# Antibody variants against a Bacillus glutaredoxin family protein

The binder covers a surface made largely of loops on its target, a glutaredoxin family protein from Bacillus. The patch takes in the segment bearing the two cysteines, the start of the adjoining helix, several neighboring loops, and the edges of nearby strands and another helix.

Target sequence: MKIKEVIIYTNPFCMPCIWVKNWLDSKKINYAEKVIVDNEENFNELKTLNSEGTPTIRVSYEDGTEEIIIGYLVDKLEKVFHIK

Starting antibody Fv: VH: EVQLLESGGGLVQPGGSLRLSCAASGFTYVPGDDSWVRQAPGKGLEWVSSIDTLTGPTYYADSVKGRFTISRDNSKNTLYLQMNSLRAEDTAVYYCARPTGDPDRGYVYTQVWGQGTTVTVSS VL: QAVLTQPASLSASPGASASLTCTLRSGISVGDQYIYWYQQKPGSPPQYLLRYKSDSHKQQGSGVPSRFSGSKDASANAGILLISGLQSEDEADYYCMILGPSGSVFGGGTKLTVL

Predicted starting complex, target first:
Amino acid sequence: MKIKEVIIYTNPFCMPCIWVKNWLDSKKINYAEKVIVDNEENFNELKTLNSEGTPTIRVSYEDGTEEIIIGYLVDKLEKVFHIK
Amino acid sequence: EVQLLESGGGLVQPGGSLRLSCAASGFTYVPGDDSWVRQAPGKGLEWVSSIDTLTGPTYYADSVKGRFTISRDNSKNTLYLQMNSLRAEDTAVYYCARPTGDPDRGYVYTQVWGQGTTVTVSS
Amino acid sequence: QAVLTQPASLSASPGASASLTCTLRSGISVGDQYIYWYQQKPGSPPQYLLRYKSDSHKQQGSGVPSRFSGSKDASANAGILLISGLQSEDEADYYCMILGPSGSVFGGGTKLTVL
Repeated sequence: MKIKEVIIYTNPFCMPCIWVKNWLDSKKINYAEKVIVDNEENFNELKTLNSEGTPTIRVSYEDGTEEIIIGYLVDKLEKVFHIK
Repeated sequence: EVQLLESGGGLVQPGGSLRLSCAASGFTYVPGDDSWVRQAPGKGLEWVSSIDTLTGPTYYADSVKGRFTISRDNSKNTLYLQMNSLRAEDTAVYYCARPTGDPDRGYVYTQVWGQGTTVTVSS
Repeated sequence: QAVLTQPASLSASPGASASLTCTLRSGISVGDQYIYWYQQKPGSPPQYLLRYKSDSHKQQGSGVPSRFSGSKDASANAGILLISGLQSEDEADYYCMILGPSGSVFGGGTKLTVL
């Protein structure tokens, strides 16, 4: 299934957020970063994904389905982005 | 308003143990990492340890790995640092630092630091 | 080579501006980082000032005056804390920090003197 959009939800002082961004950058994967502090819309978006923390990665597909990854989970990242 | 108070510092011999506490007053709901940062006499700031308050992972500076353990008691809104196998180079003021929002200003992000607690490791 | 390098001291006159630099070690690009800034006055704990990644990704700490701002000098691989309209109360130690791959890292600090 083709990926349409990648969003990473982050907060200040989040070390795993840096690790996810470094991983995505190293694989040349484009993403948008949404900081959840000082932004009520981004915080509310995170809650609608049933996530209580950062990093949360939202992968949207062209068919309208989504994959939500909570935390720095390399095995799941590799599976979702078809990298091995 | 959130205020942080560290306690548990003191004079200890090398190889000893101390447990530091950081009690928060007031209620704060802002996701982020709670941290311990230390400052040796006359020196700069050194990050020691952090805990992700939402997902739970813990992180340590190489200088303290295996000796220090960060933990949190959510029912008491208190952050801890268990320090074992203390060395002279651990002598410092230990600060806790926690992310918080200012509810009077629409939860504008800031980071609150306590006044620090002094640990002296000396024979 | 230290991960973050700050000059040990800087002096500036009241009413002037001071630019405090925080240079990242070769191999760590300033463009990829939020640079966090802290102020510490003698006998007091540090205080968070602001963080800066880009003009669209920055945040001022609660209660921090607008005369404090962040920027970057990409050619020098450095973060910059700009303090305009210097006041005597701005005399302090200033630390930069990044969230690195192995944890948080502070610079050595700059003592700002307002003469």

Binder residues carry H: for the heavy chain or L: for the light chain, and target residues have no prefix. Numbering runs sequentially along each chain. All structures are modelled, and all effects on binding are computed from those models rather than measured. Each mutant is made from, and compared with, the parent, meaning the best design so far.

## 1. L:G103V

L:G103V, in CDR-L3, is disfavored by the calculation. Neither the starting design nor the mutant settles reliably on the target, so contacts cannot explain the result. Valine allows fewer backbone conformations than glycine, which may suit this loop poorly.

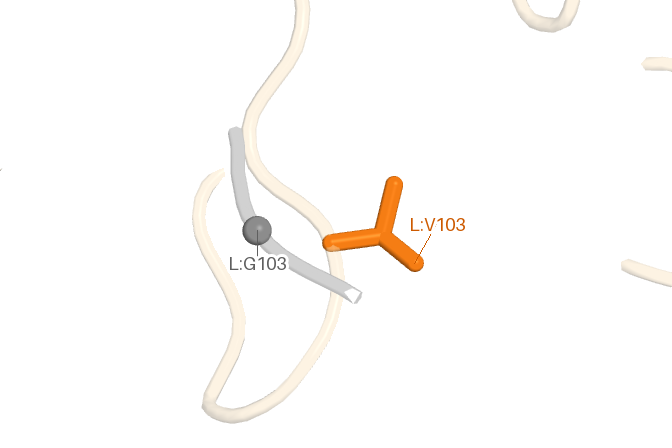
L:G103V is shown with the old binder laid onto the new pose, the old side chain gray and the new one orange; target residues, blue in close-ups, are too distant to appear. Dashes in these pictures mark polar contacts in a single prediction; the discussion ignores those that don't recur across predictions.

## 2. L:L99G

The predicted effect of L:L99G, also in CDR-L3, is negative. The binder's placement remains uncertain, so any explanation is tentative: removing leucine takes away a nonpolar surface and may loosen the loop. The starting design remains the parent.

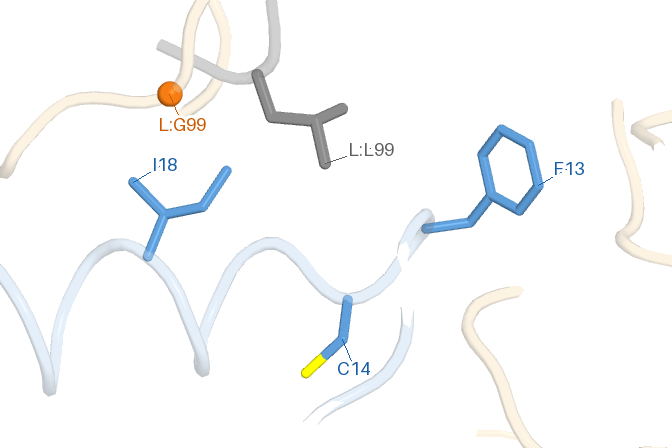
L:L99G is shown with target residues F13, C14 and I18.

## 3. H:T55Q

H:T55Q, in CDR-H2, is favored by the calculation and carried forward. The model now places the binder with confidence, with the glutamine lying against G71 and hydrogen bonding to the backbone of Y72. Its greater reach may help it meet this loop, although there is no dependable view of the threonine for comparison.

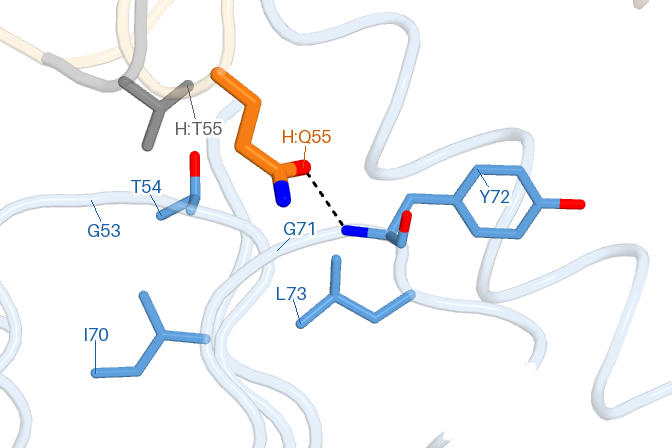
H:T55Q is shown with target residues G53, T54 and I70 through L73.

## 4. L:S104Y

The CDR-L3 substitution L:S104Y has a positive predicted effect and joins the parent. Serine only grazes M15, whereas tyrosine brushes F13, C14 and M15, and nearby L:L99 gains contact with C14. The tyrosine's own contacts are light, so the benefit may come partly from how the loop settles.

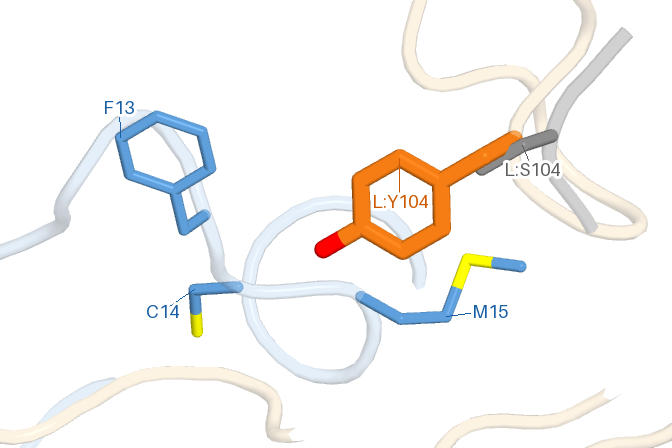
L:S104Y appears beside target residues F13, C14 and M15.

## 5. H:D33F

The calculation strongly disfavors H:D33F in CDR-H1. The aspartate rests against F13 and C14, shares a main-chain hydrogen bond with F13, and bonds through its side chain to the backbone of M15. Phenylalanine touches F13 through P16 but makes neither bond, and CDR-H2 loses contacts with P16, T54 and I70. Added nonpolar contact appears to be a poor exchange for these polar interactions.

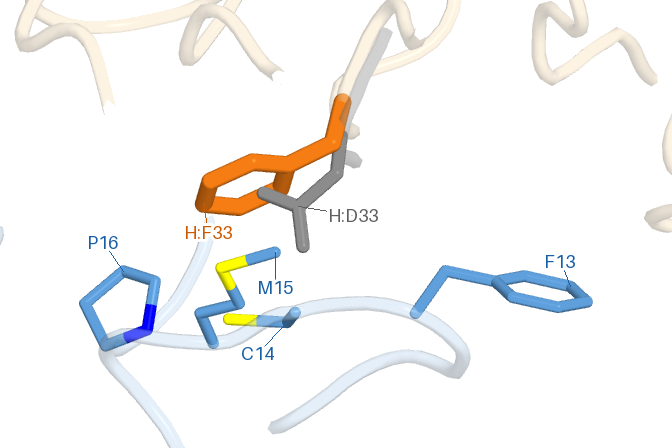
H:D33F is shown with target residues F13 through P16.

## 6. H:Q55K and L:L99M

Together, H:Q55K and L:L99M leave the prediction about unchanged, and neither is kept. Lysine gives up the glutamine's contacts with G71 and L73 and its bond to Y72. Methionine, like leucine, meets C14, M15 and I18. Elsewhere, H:Y109 leaves N11 and L:Y34 leaves P12. These losses do not explain a neutral result, which cautions against treating the glutamine's hydrogen bond as essential.

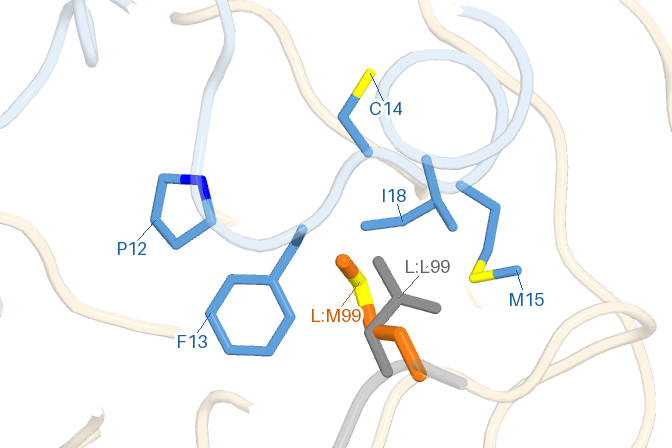
L:L99M is shown with target residues P12 through M15 and I18.

## 7. L:Y36V and L:L99N

Pairing L:Y36V in CDR-L1 with L:L99N has a negative predicted effect. Valine still meets F13 but loses the tyrosine's packing against P12 and its bond to that residue's backbone. Asparagine keeps I18 and, along with L:Y104, bonds to the C14 backbone, but the leucine's packing against C14 and M15 disappears. Poorer coverage of this nonpolar patch is a plausible cause, and either substitution could be responsible.

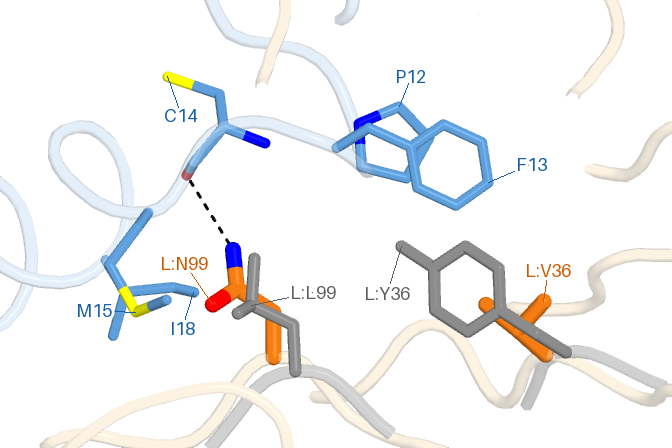
L:L99N and L:Y36V appear with target residues P12 through M15 and I18.

## 8. H:D33I and H:Y107H

H:D33I combined with H:Y107H in CDR-H3 is strongly disfavored. Isoleucine only skims F13 and M15, without the aspartate's hydrogen bonds. The tyrosine shares a main-chain bond with D38 and lies along D38, N39, E40 and F43, whereas histidine just reaches V37. CDR-H2 again loses contacts. Both sites are disrupted at once, so the cost of H:Y107H alone is unknown.

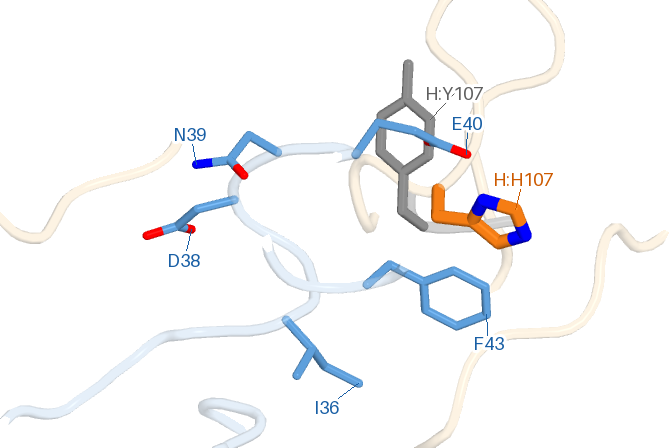
H:Y107H is shown with target residues I36, D38, N39, E40 and F43.

## 9. H:P57Y

For H:P57Y in CDR-H2 the predicted effect is positive, and this mutant becomes the parent. Proline makes only marginal contact with P16. Tyrosine sits against W19 and Y72 and hydrogen bonds to the Y72 backbone. A ring large enough to reach these aromatic residues probably outweighs the contact lost between L:Y34 and P12.

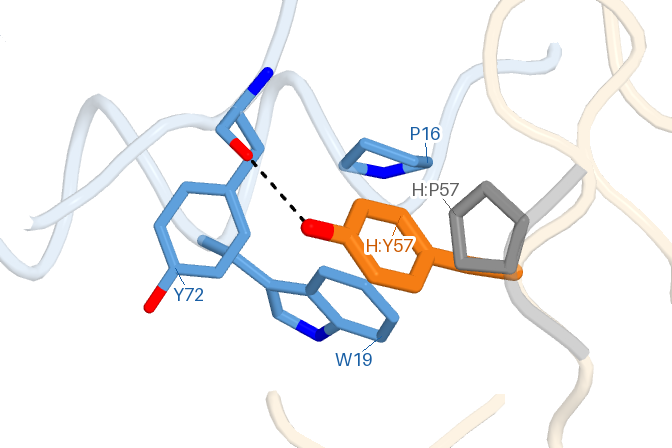
H:P57Y appears with target residues P16, W19 and Y72.

## 10. H:P31F

The calculation is essentially indifferent to H:P31F in CDR-H1, so proline stays. Phenylalanine keeps contact with I36, trades G53 for E52, and lacks the backbone bond to N11. H:Y29 also loses its bond to E52, while H:P99 gains contact with F13. The gains and losses may roughly cancel.

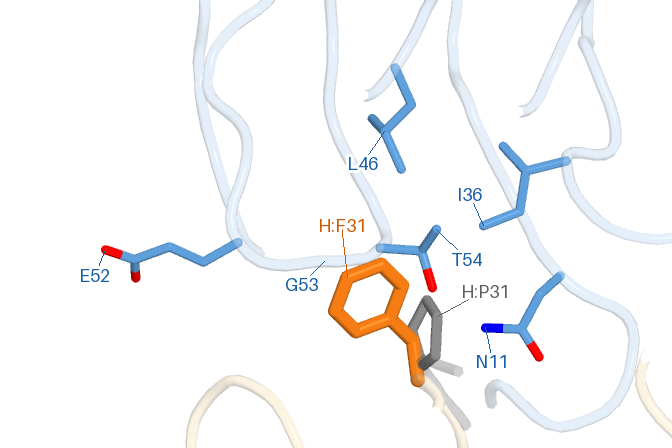
H:P31F is shown with target residues N11, I36, L46 and E52 through T54.

## 11. H:D33W

H:D33W has a large negative predicted effect. Tryptophan spreads over F13 through P16, but the aspartate's bonds to F13 and M15 vanish. H:Y29 loses its bond to E52, H:P31 leaves I36, and H:D52 leaves P16. As with phenylalanine, a bulky ring seems both to remove a polar anchor and to displace its neighbors.

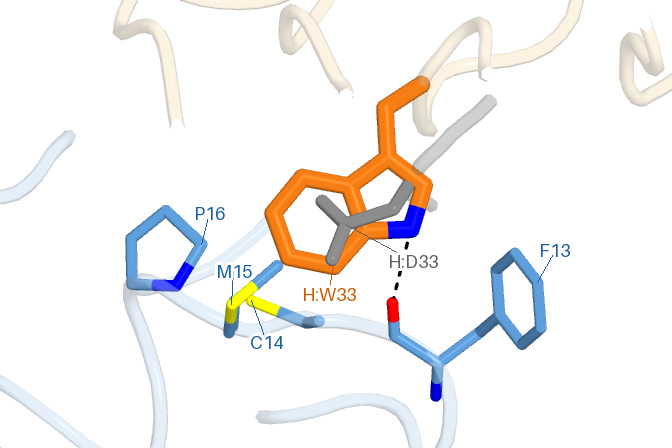
H:D33W appears beside target residues F13 through P16.

## 12. L:P101L

L:P101L, in CDR-L3, is about neutral in the calculation and is not adopted. Both residues hydrogen bond to W19 through their backbone, an interaction that need not depend on the side chain. Leucine adds contact with N22, to no evident advantage.

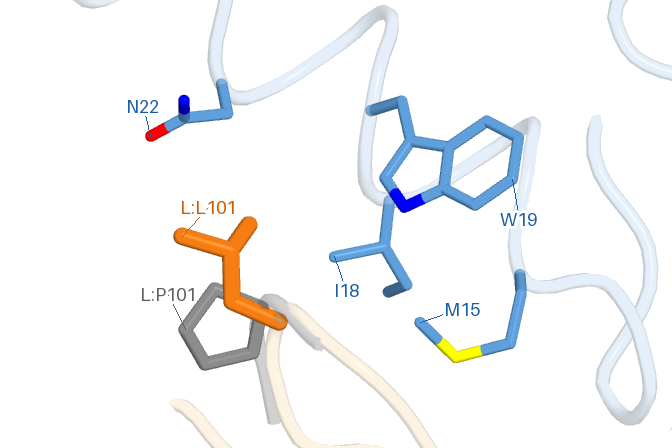
L:P101L is shown with target residues M15, I18, W19 and N22.

## 13. H:Q111E

The predicted effect of H:Q111E in CDR-H3 is negative. Both side chains lie against F13, but glutamate brings a charge that may be costly to shield from water beside a nonpolar ring. H:P31 also leaves I36 and L:P101 loses its bond to W19. New light-chain contacts with V35 and D38 apparently do not compensate.

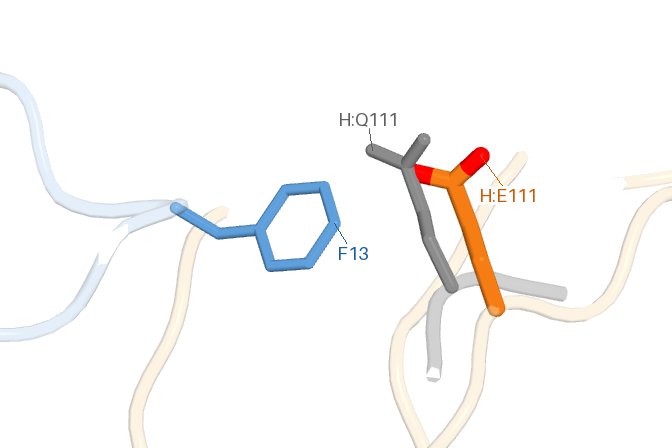
H:Q111E appears beside target residue F13.

## 14. H:D52L

H:D52L, in CDR-H2, is disfavored by the calculation. Leucine meets P16 as aspartate does, but H:L54 loses T54 and I70, and H:Q55 loses its bond to Y72. Although H:Y57 gains contact with P16 and H:P99 with F13, the smaller, polar aspartate may be better at holding this loop in position.

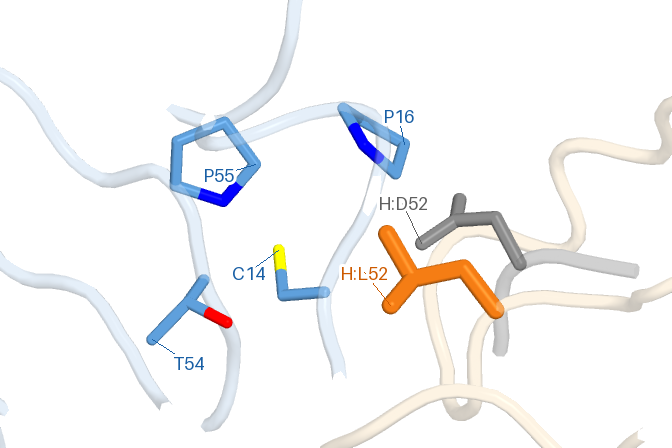
H:D52L is shown with target residues C14, P16, T54 and P55.

## 15. H:P31T and H:Y57F

The combination of H:P31T and H:Y57F makes little predicted difference, and the parent stands. Threonine keeps the N11 bond and G53 contact, leaves I36, and both touches T54 and bonds to its backbone. Phenylalanine stays against W19 and Y72 but has no hydroxyl to bond with Y72. The ring may therefore matter most at H:57, unless the threonine is masking a loss.

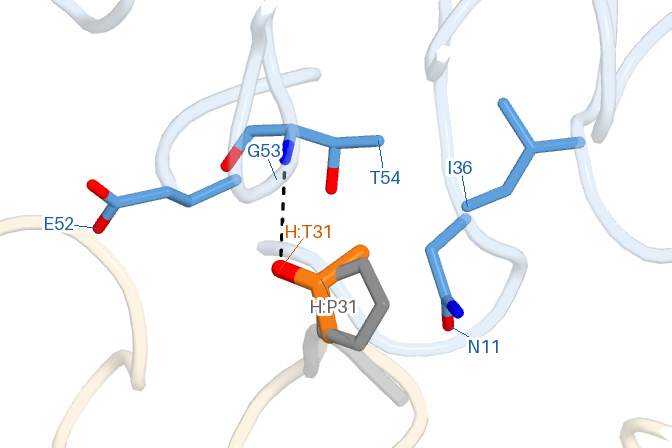
H:P31T appears with target residues N11, I36 and E52 through T54.

## 16. H:D33Y and H:Q55W

H:D33Y with H:Q55W is heavily disfavored. Tyrosine meets F13 and C14 and bonds to the F13 backbone, but the original main-chain pairing and the M15 bond are gone. Tryptophan shifts from G71 and Y72 to I70 and G71, bonding to the T54 backbone instead. CDR-H1 also loses contacts with I36, E52 and G53. The earlier H:D33 mutants make that position the likelier cause, though this pair cannot separate the effects.

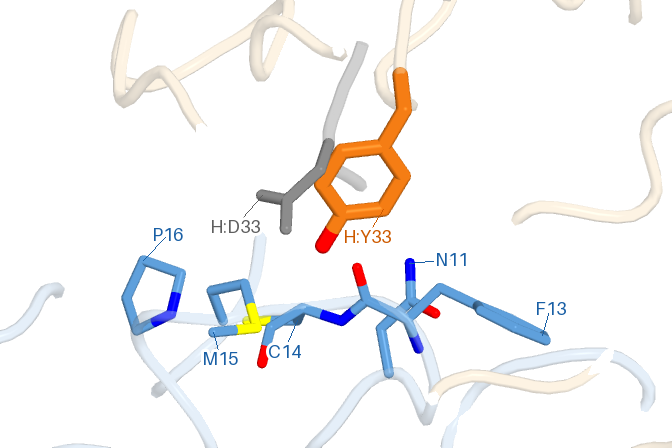
H:D33Y is shown with target residues N11 and F13 through P16.

## 17. H:G106P and L:G100I

H:G106P in CDR-H3 with L:G100I in CDR-L3 is favored by the calculation, and both enter the parent. Proline rests against F43, which glycine only grazes. Isoleucine, like the glycine it replaces, touches M15 and I18 lightly, while neighboring L:P101 gains contact with I18. Replacing glycines may stiffen the loops as well as improve packing, but neither substitution can be credited alone.

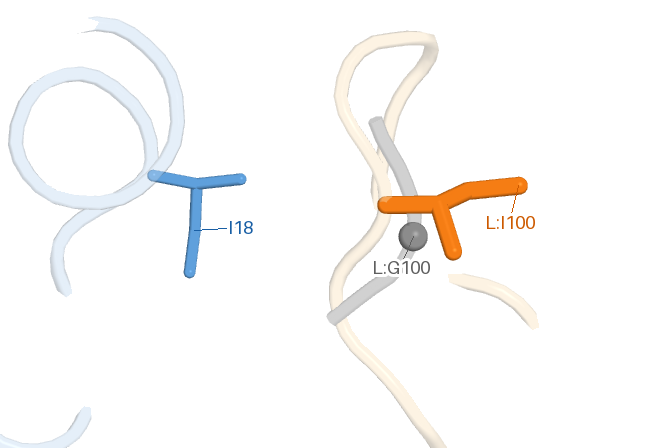
L:G100I appears beside target residue I18.

## 18. H:T100I

With H:T100I in CDR-H3, the prediction stays about level and threonine is retained. Neither side chain makes persistent contact with the target, so the added nonpolar surface presumably has nothing there to engage.

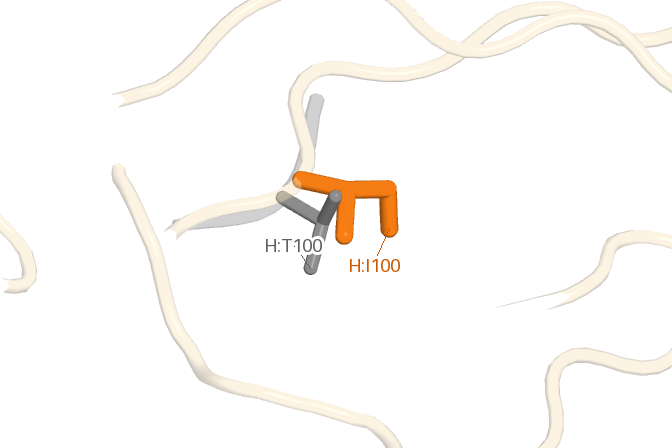
H:T100I is shown with no target residue near enough to be drawn.

## The resulting design and the target's preferences

The best design overall is mutant 17, which carries H:T55Q, H:P57Y, H:G106P, L:G100I and L:S104Y. The calculation favors it over the start by a wide margin and models its interface with confidence.

Final Fv: VH: EVQLLESGGGLVQPGGSLRLSCAASGFTYVPGDDSWVRQAPGKGLEWVSSIDTLQGYTYYADSVKGRFTISRDNSKNTLYLQMNSLRAEDTAVYYCARPTGDPDRPYVYTQVWGQGTTVTVSS VL: QAVLTQPASLSASPGASASLTCTLRSGISVGDQYIYWYQQKPGSPPQYLLRYKSDSHKQQGSGVPSRFSGSKDASANAGILLISGLQSEDEADYYCMILIPSGYVFGGGTKLTVL

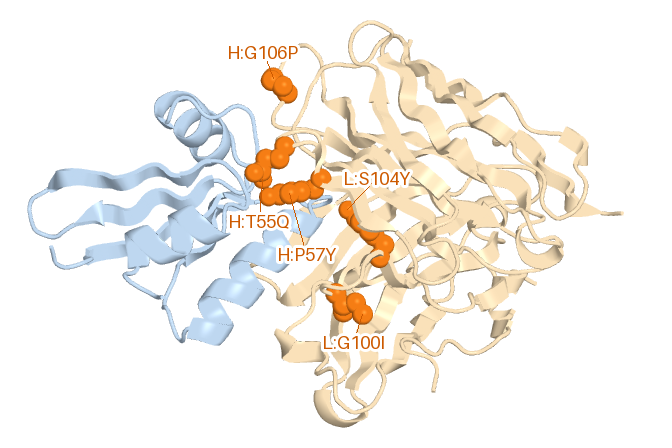
The whole final complex is shown with the target pale blue, the binder pale orange, and side chains that differ from the start as orange spheres.

The predictions favor a binder that hydrogen bonds to the target's backbone from P12 to M15 while covering the nonpolar side chains around it. The clearest preference is for aspartate at H:33, bonded to F13 and M15. Every mutant with an aromatic residue or isoleucine there fares far worse, although other small polar residues are untested.

Around that anchor, the models favor neutral glutamine over glutamate at H:111 beside F13, and aspartate over leucine at H:52 beside P16. On the light chain they favor tyrosine at L:104 and a nonpolar side chain at L:99 against M15 and I18. Support for tyrosine at L:36, which bonds to P12, comes from its contacts and a paired substitution.

Farther out, the predictions favor an aromatic ring at H:57 against W19 and Y72, and glutamine over threonine at H:55. H:P106 and H:Y107 cover F43, though neither is tested alone. H:31, H:100 and L:101 tolerate the replacements tried without a predicted gain. The changes to avoid are bulk at H:33, negative charge at H:111, leucine at H:52, valine at L:103, and removal of the nonpolar side chain at L:99. Extra contact is a poor guide by itself, especially where it costs hydrogen bonds to the backbone around F13 and M15.